Engineer: How does the starting antibody Fv sit on this HNH endonuclease from Bacillales?
Target: MPRKALKKCNVMSCPELTSDTYCEQHREEKDLERKENHREYKRERKDKKEQAFYNSSEWIRLRDWKRSKSPLCEHCLKQGKLTPVDVVDHIEEIKDNPSRSLDPSNLMSLCHRHHNKKTARVKKEREQNKK
Starting design: VH: QVQLVQSGAEVKKPGSSVKVSCKASGGSFSYSEFSWVRQAPGQGLEWMGGILPIFDTENYAQKFQGRVTITADESTSTAYMELSSLRSEDTAVYYCARGELRLGGWGFEYWGRGTLVTVSS VL: DIQMTQSPSTLSASVGDRVTITCRASEGISNYLAWYQQKPGKAPKLLIYKATSLYSGVPSRFSGSRSGTEFTLTISSLQPDDFATYYCQQNLRYPLTFGGGTKVEIK

Modelled complex:
């Protein structure tokens, strides 16, 4: 097989010669960069799909149905208080169980106060469970 | 009327790959969960993995991690399962199963008829 | 992974018998349990979802129950069409897992 001629690594100011576009060190660096770019693209794509879900007619119909069936904050109601619903939220979030995203039994009507408490609790639990 | 039509039977040599298709009609393809379940001769049901097209989210059983790829093509309403590095133990009927997201993933209402994959030297 | 232990593996019964099949989850799965019927050469067919809910078109002689992590499929009066293999499946967490199956045979 004919050998490729040696040329300078395509990274500015790199003195190394190679038969490829980059020397061995810079090839490794470029491969790592590609892997990280791929991971970031996948995260962004999934976030966009989740956002589109919340704008979907399927979700909006289910949310509105839940608000009509449970017009009071369910946590306040258990405490004997009558507080109007502000948010229909997933009991188990899409990130944790996407197959229950349209399950009516996985929805809870919450006031802003209880929704904010839940959001903070779930975020803390995720950070502790990362390890 | 919901239907799942799977590709035909295949005979494969060890070390090769197989890709089985599952064409869905009826219902909402995007708002469904598609799973692949196999059954070796005389054996029970084994979940291999699945995909939710609306979230582009796939999950695999650990046994198949690295050998199985499950994809979905919304434009053709078709789910695919590709199993690589085939062994004789992979001889089985491969089922496509579909559940509706509105049922919260409580079960698979619809099943293809199965695709026999035979792996022999 | 959540393991599903199904018993018995084989059951011999006569038409008219009350048949009980048990499935135990290795951890709590709430009501995320389905039952399937499979006849030889055919795909599985959904019988029960949400542990106790009868799927559309399934005869009322089939029922499901739950006690903690133990789930039971009952056929109140076995019919000739009921000789088949039955599987439970948990669908709370990935990977989804099946029980080992129970073959119901004619005595």
């Amino acid at each position: 097989m004919p050998r490729k001629a040696l040329k300078k690594c395509n990274v500015m100011s790199c003195p190394e010669l190679t038969s490829d576009t980059y020397c061995e060190q810079h090839r490794e660096e470029k491969d790592l960069e590609r892997k990280e770019n791929h991971r970031e693209y996948k995260r962004e794509r999934k976030d966009k799909k989740e956002q589109a879900f919340y704008n979907s007619s399927e979700w909006i119909r289910l949310r509105d149905w839940k608000r009509s069936k449970s017009p009071l904050c369910e946590h306040c109601l258990k405490q004997g208080k009558l507080t109007p619903v502000d948010v229909v939220d997933h009991i188990e979030e899409i990130k944790d169980n996407p197959s229950r995203s349209l399950d009516p039994s996985n929805l809870m009507s919450l006031c802003h106060r209880h929704h904010n408490k839940k959001t903070a609790r779930v975020k803390k639990e995720r950070e502790q469970n990362k390890k | 009327q919901v239907q799942l039509v799977q590709s035909g039977a295949e005979v494969k040599k060890p070390g090769s790959s197989v890709k089985v298709s599952c064409k869905a009609s009826g219902g909402s393809f995007s708002y469904s969960e598609f799973s692949w379940v196999r059954q070796a001769p005389g054996q029970g049901l084994e979940w291999m993995g699945g995909i939710l097209p609306i979230f582009d989210t796939e999950n695999y059983a650990q046994k198949f991690q690295g050998r199985v790829t499950i994809t979905a093509d919304e434009s053709t309403s078709t789910a695919y399962m590709e199993l690589s590095s085939l062994r004789s133990e992979d001889t089985a009927v491969y089922y496509c199963a579909r559940g509706e997201l509105r049922l919260g993933g409580w079960g698979f209402e619809y099943w293809g008829r199965g695709t026999l994959v035979t792996v022999s030297s | 992974d959540i393991q599903m232990t199904q018993s018995p593996s084989t059951l011999s019964a006569s038409v008219g018998d009350r048949v009980t099949i048990t499935c135990r989850a290795s951890e709590g799965i709430s009501n995320y349990l389905a039952w399937y019927q499979q006849k030889p050469g055919k795909a599985p067919k959904l019988l029960i979802y949400k542990a106790t809910s009868l799927y559309s078109g399934v005869p009322s002689r089939f029922s499901g129950s739950r006690s903690g992590t133990e789930f039971t499929l009952t056929i109140s009066s076995l019919q000739p069409d009921d000789f088949a293999t039955y599987y439970c499946q948990q669908n709370l967490r990935y990977p989804l897992t099946f029980g080992g199956g129970t073959k119901v045979e004619i005595k």

Analyst: The model cannot place it with any certainty. All structures and outcomes here are computed predictions, and real binding may differ. Numbering runs sequentially along each chain. H: and L: mark the binder's heavy and light chains, and unprefixed residues are the target's.

Engineer: What does H:G104E do in CDR-H3?

Analyst: Predicted affinity falls. A flexible glycine becomes a charged glutamate, but neither design has a reliable pose, so contacts cannot explain the drop. The starting design remains the current lead.

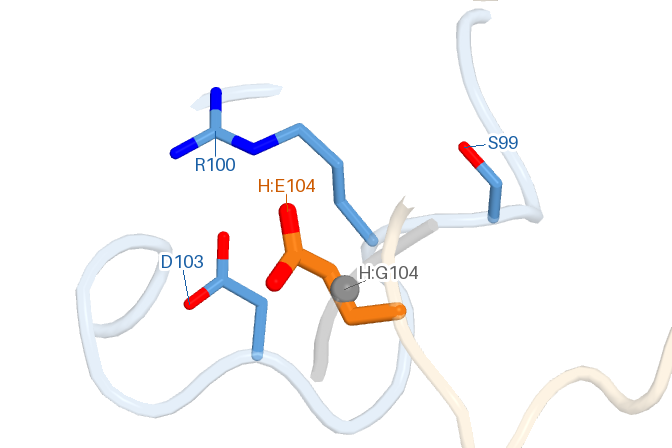
H:G104E with target Ser99, Arg100 and Asp103, showing the old side chain in gray, the new in orange and the target's residues in blue. Here and below, any dashes link polar atoms that lie close in one sampled model; only those that persist from model to model count as bonds in the text.

Engineer: And H:T57Y, in CDR-H2?

Analyst: This is a better predicted binder and becomes the current lead. Where the threonine design had no settled placement, H:Tyr57 rests against Pro98. Aromatic rings pair well with proline, which may help anchor the loop.

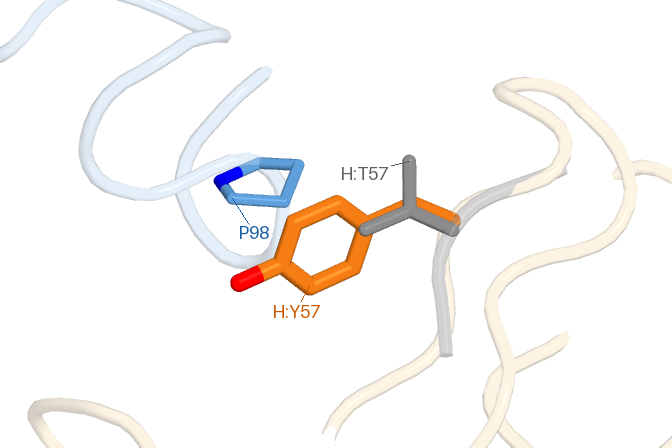
H:T57Y with target Pro98.

Engineer: What about H:Y57F with L:Y94W in CDR-L3?

Analyst: Predicted affinity falls sharply. H:Tyr57 lay against Pro98 and L:Tyr94 against Ser99, and now the pose is uncertain. One edit removes a hydroxyl and the other brings a bulkier ring, but their effects cannot be separated. Both tyrosines stay.

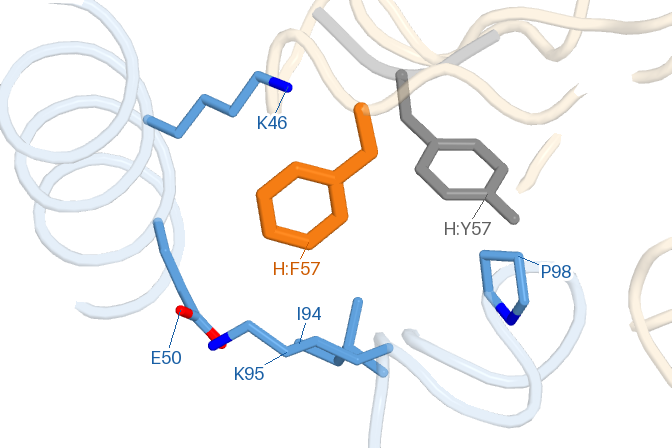
H:Y57F with target Lys46, Glu50, Ile94, Lys95 and Pro98.

Engineer: How does H:Y31R in CDR-H1 fare with H:R102T in CDR-H3?

Analyst: The variant is much less likely to bind, by the model, and is dropped. H:Tyr31 hydrogen-bonded to Ser56 and Glu58 and leaned on Leu102, while H:Arg102 grazed Glu58 and Leu102. Altering both neighbours of that patch leaves no dependable pose, though either edit could be responsible.

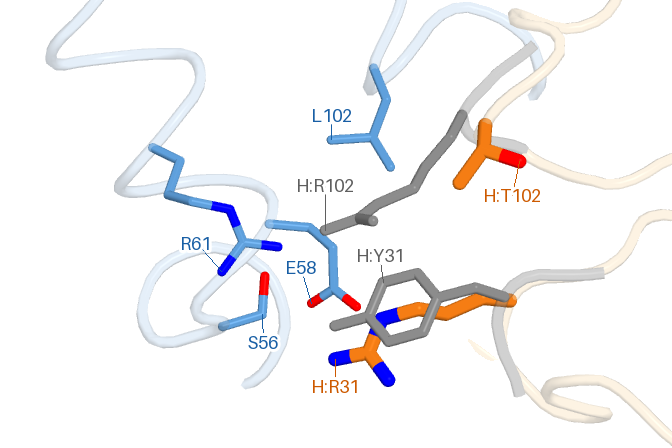
H:Y31R and H:R102T with target Ser56, Glu58, Arg61 and Leu102.

Engineer: What happens with H:L103H and H:G105P, both in CDR-H3?

Analyst: Predicted affinity rises, making this the current lead. Neither old residue held a consistent contact. Now H:Pro105 nestles against Ser99, Arg100 and Asp103, and H:His103 brushes Leu102 and Pro104. H:Arg102 also replaces H:Leu101 against Leu102. Proline may stiffen the loop in a useful shape, but the gain belongs to the pair.

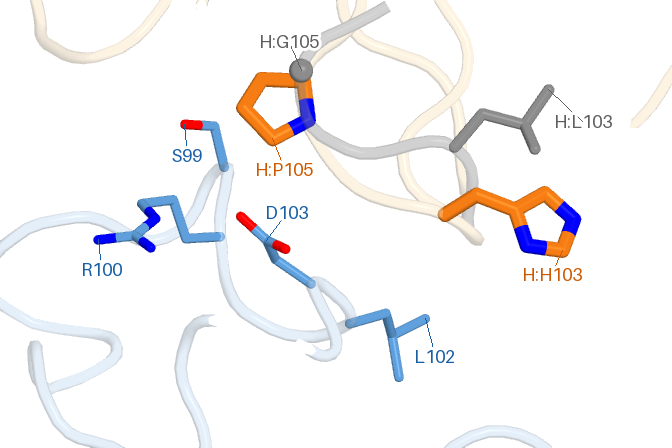
H:G105P and H:L103H with target Ser99, Arg100, Leu102 and Asp103.

Engineer: And H:F55I, back in CDR-H2?

Analyst: That gives a far poorer predicted binder, so the phenylalanine stays. H:Phe55 fitted against Phe53, Ile94, Pro98 and Ser101, and with isoleucine the model loses the pose. This largely hydrophobic patch probably needs a broad, flat ring that a branched side chain cannot mimic.

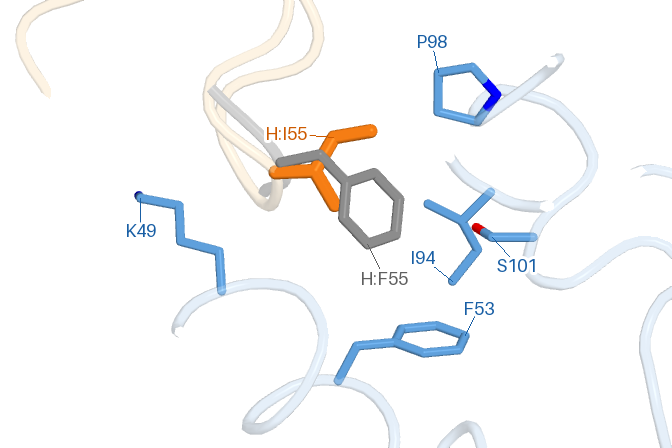
H:F55I, with the variant laid onto the earlier design's pose, beside target Lys49, Phe53, Ile94, Pro98 and Ser101.

Engineer: What comes of H:P53V in CDR-H2 plus H:R102A?

Analyst: Predicted affinity falls steeply, and the current lead stands. H:Pro53 only skimmed Lys49, while H:Arg102 lay against Glu58 and Leu102. The variant has no clear placement. Losing proline's backbone constraint or arginine's reach could each account for that.

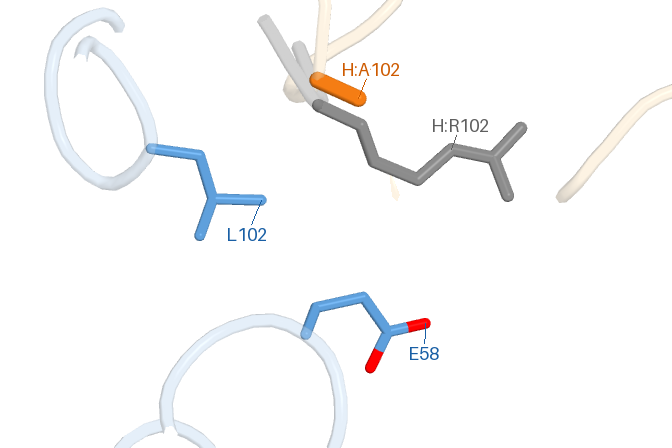
H:R102A with target Glu58 and Leu102.

Engineer: How about L:R93Y in CDR-L3?

Analyst: By the model, it is far less likely to bind and is set aside. L:Arg93 lightly touched Glu92 and Asn97. The tyrosine rests on Lys81 and hydrogen-bonds to it, but in a different pose. A positive charge near Glu92 may help hold the earlier arrangement.

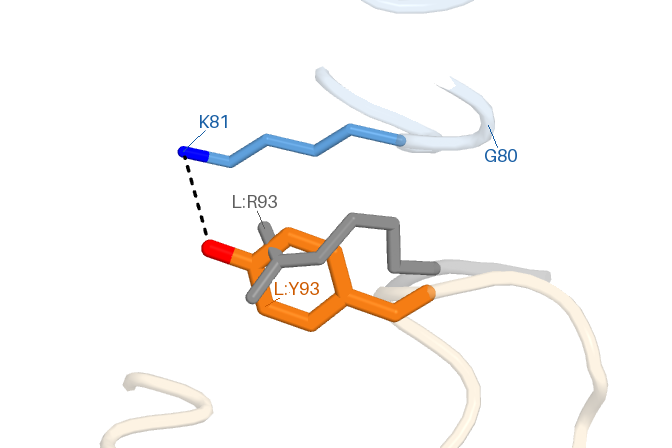
L:R93Y, with the old binder laid onto the new pose, beside target Gly80 and Lys81.

Engineer: What does H:Y31F do?

Analyst: Predicted affinity is about unchanged, so the current lead stays. The hydrogen bond to Glu58 goes with the hydroxyl, but the ring still meets Glu58 and Leu102 and adds Phe53 and Ser56. H:Ile54 gains contact with Phe53, while H:Arg102 leaves Leu102. These gains and losses seem to cancel.

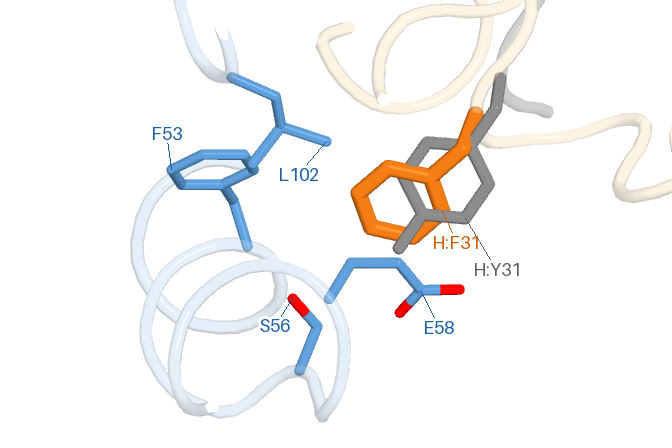
H:Y31F with target Phe53, Ser56, Glu58 and Leu102.

Engineer: And H:Y31R by itself?

Analyst: It is a better predicted binder and the new current lead. A salt bridge to Glu58 replaces tyrosine's hydrogen bond and ring contacts, suggesting that this acid favors an opposite charge. H:Leu101 and H:His103 settle onto Leu102, the histidine also onto Pro104. Meanwhile H:Leu52 loses Ser99, H:Pro105 loses Asp103 and H:Arg102 loosens from Leu102. The earlier loss with this edit may reflect H:R102T or the different CDR-H3 around it.

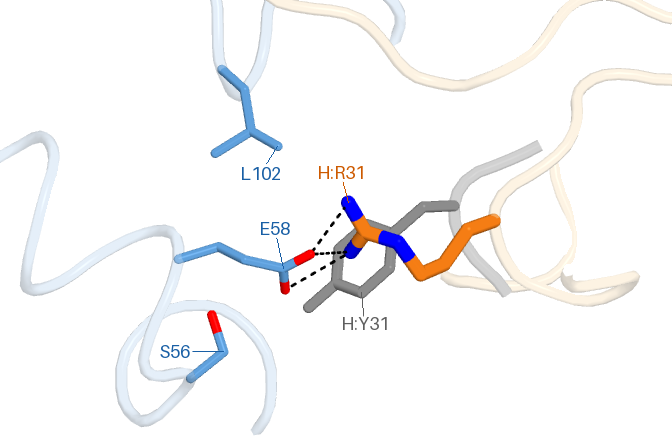
H:Y31R with target Ser56, Glu58 and Leu102.

Engineer: What about L:Y94N?

Analyst: Predicted affinity falls a long way, and the edit is not kept. L:Tyr94 covered Asn97 and Pro98, and without it the placement becomes unreliable. In this setting, the small, polar asparagine apparently cannot make up for the ring.

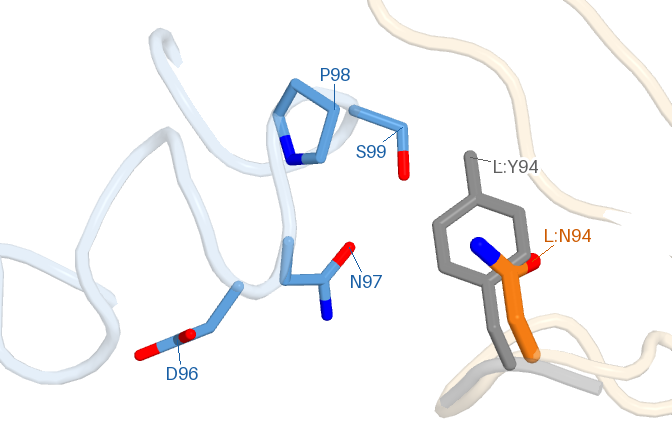
L:Y94N with target Asp96, Asn97, Pro98 and Ser99.

Engineer: How do H:G104Q and L:N91H, in CDR-L3, fare together?

Analyst: They make a much poorer predicted binder, leaving the current lead in place. H:Gly104 grazed Leu102 and Asp103, and L:Asn91 grazed Ser99. Both replacements are larger and no firm pose emerges, so crowding is possible, but such faint contacts do not identify the cause.

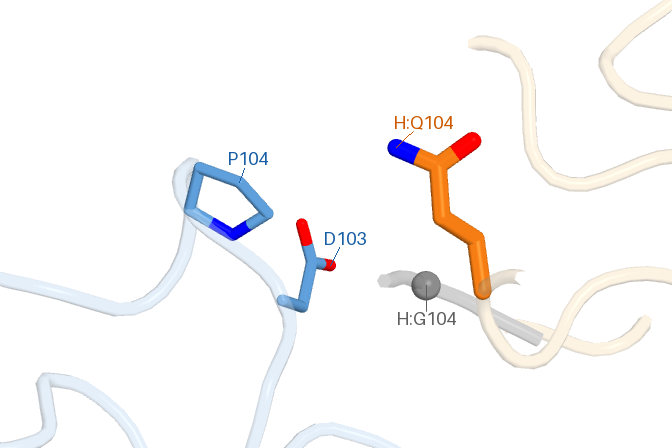
H:G104Q with target Asp103 and Pro104.

Engineer: And H:G104Q paired with H:R102K?

Analyst: This variant is less likely to bind, by the model, and is not carried forward. H:Gln104 now lies against Ser99, while the lysine keeps only arginine's faint touch on Leu102. H:His103 loses its fit against Leu102 and Pro104, and L:Tyr32 in CDR-L1 trades a hydrogen bond to Ser105 for one to Arg100. The loosened histidine may be the cost, though neither edit is isolated.

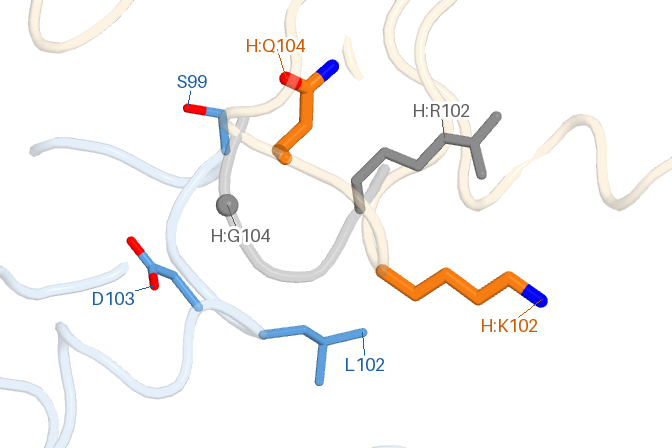
H:R102K and H:G104Q with target Ser99, Leu102 and Asp103.

Engineer: What happens with H:R102H and L:R93K?

Analyst: Predicted affinity falls heavily, so both arginines stay. L:Arg93 formed a salt bridge with Glu92, and H:Arg102 brushed Ser99 and Leu102. The model cannot settle this variant anywhere. Lysine keeps the charge but lacks arginine's forked tip, and histidine is shorter and mostly neutral, so either could matter.

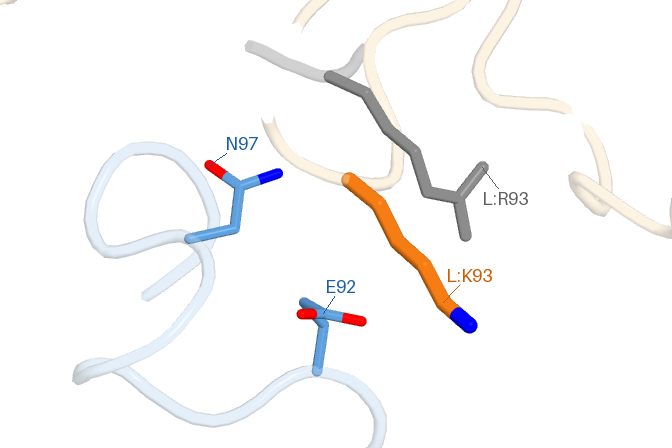
L:R93K with target Glu92 and Asn97.

Engineer: What about H:G104Q and H:W106L in CDR-H3, together with L:Y94N?

Analyst: Predicted affinity rises, and all three enter the current lead. L:Asn94 hydrogen-bonds to the backbone of Asp96, replacing the ring's contacts with Asn97 and Pro98. H:Gln104 just reaches Asp103, and neither tryptophan nor leucine at H:106 holds a lasting contact. H:Tyr57 moves off Pro98 to gain Lys46 and Glu50, hydrogen-bonding to the latter. L:Leu92 loses Arg100, and L:Arg93 loses its salt bridge.

Since L:Y94N alone lowered predicted affinity, context matters. Removing the bulky tryptophan may let the loops reseat, but no variant isolates that.

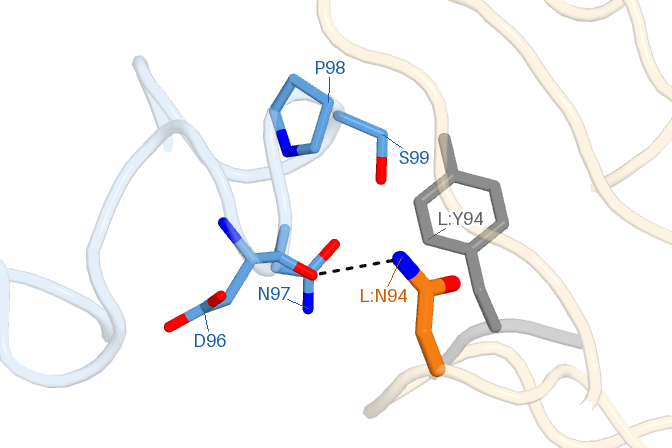
L:Y94N with target Asp96, Asn97, Pro98 and Ser99.

Engineer: How do H:F55I and L:R93Y behave on this background?

Analyst: The variant is far less likely to bind, by the model, and is discarded. H:Phe55 still filled the patch of Phe53, Ile94, Pro98 and Ser101, and L:Arg93 leaned on Glu92. The pose is now unresolved. Each edit also hurt alone earlier, so both may contribute.

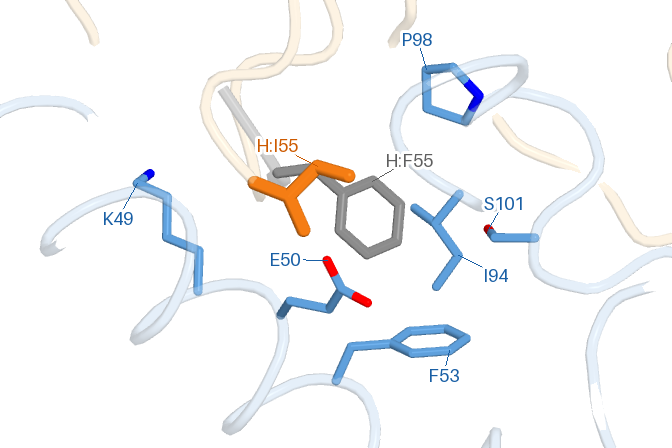
H:F55I, with the variant laid onto the earlier design's pose, beside target Lys49, Glu50, Phe53, Ile94, Pro98 and Ser101.

Engineer: And H:P105L?

Analyst: It is a far poorer predicted binder, so the proline stays. H:Pro105 sat against Arg100, and leucine leaves the placement in doubt. Leucine also offers a hydrophobic surface, so proline's compactness or backbone rigidity is probably what counts.

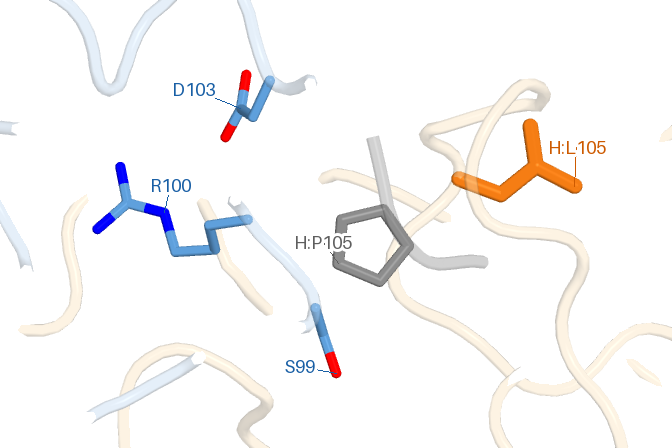
H:P105L with target Ser99, Arg100 and Asp103.

Engineer: Which design is best overall?

Analyst: The one carrying H:Y31R, H:T57Y, H:L103H, H:G104Q, H:G105P, H:W106L and L:Y94N. Its predicted affinity is far above the start's, and the model is confident of its interface.
Final design: VH: QVQLVQSGAEVKKPGSSVKVSCKASGGSFSRSEFSWVRQAPGQGLEWMGGILPIFDYENYAQKFQGRVTITADESTSTAYMELSSLRSEDTAVYYCARGELRHQPLGFEYWGRGTLVTVSS VL: DIQMTQSPSTLSASVGDRVTITCRASEGISNYLAWYQQKPGKAPKLLIYKATSLYSGVPSRFSGSRSGTEFTLTISSLQPDDFATYYCQQNLRNPLTFGGGTKVEIK

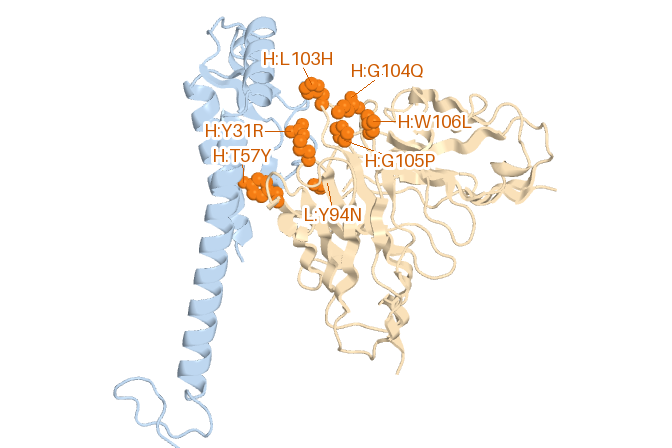
The whole final complex, with the target pale blue, the binder pale orange and side chains that differ from the start as orange spheres.

Engineer: So what does this target want from a binder?

Analyst: The predictions favor an aromatic core with complementary charges around it. H:Phe55 covers Phe53, Ile94, Pro98 and Ser101, with H:Leu52 also against Pro98. H:Tyr57 spans Lys46, Glu50, Ile94 and Lys95, giving its hydrogen bond to Glu50. On the helices, Glu58 pairs with a positive side chain, H:Arg31, while Arg45, Lys46 and Lys49 pair with the acidic H:Asp56, H:Glu58 and framework H:Glu74, respectively.

The target loop from Asn97 to Ser105 takes close fits and hydrogen bonds, from H:Leu101, H:His103, a rigid H:Pro105 and L:Tyr32. Nearby, L:Arg93 lies against Glu92, and L:Asn94 bonds to the backbone of Asp96.

The predictions argue against isoleucine at H:55, leucine at H:105, tyrosine at L:93, and L:Y94N without its companion edits. Glutamate at H:104 also fared worse in the starting design. Keeping H:Arg102 looks prudent, since every variant replacing it lost ground, though always alongside another edit.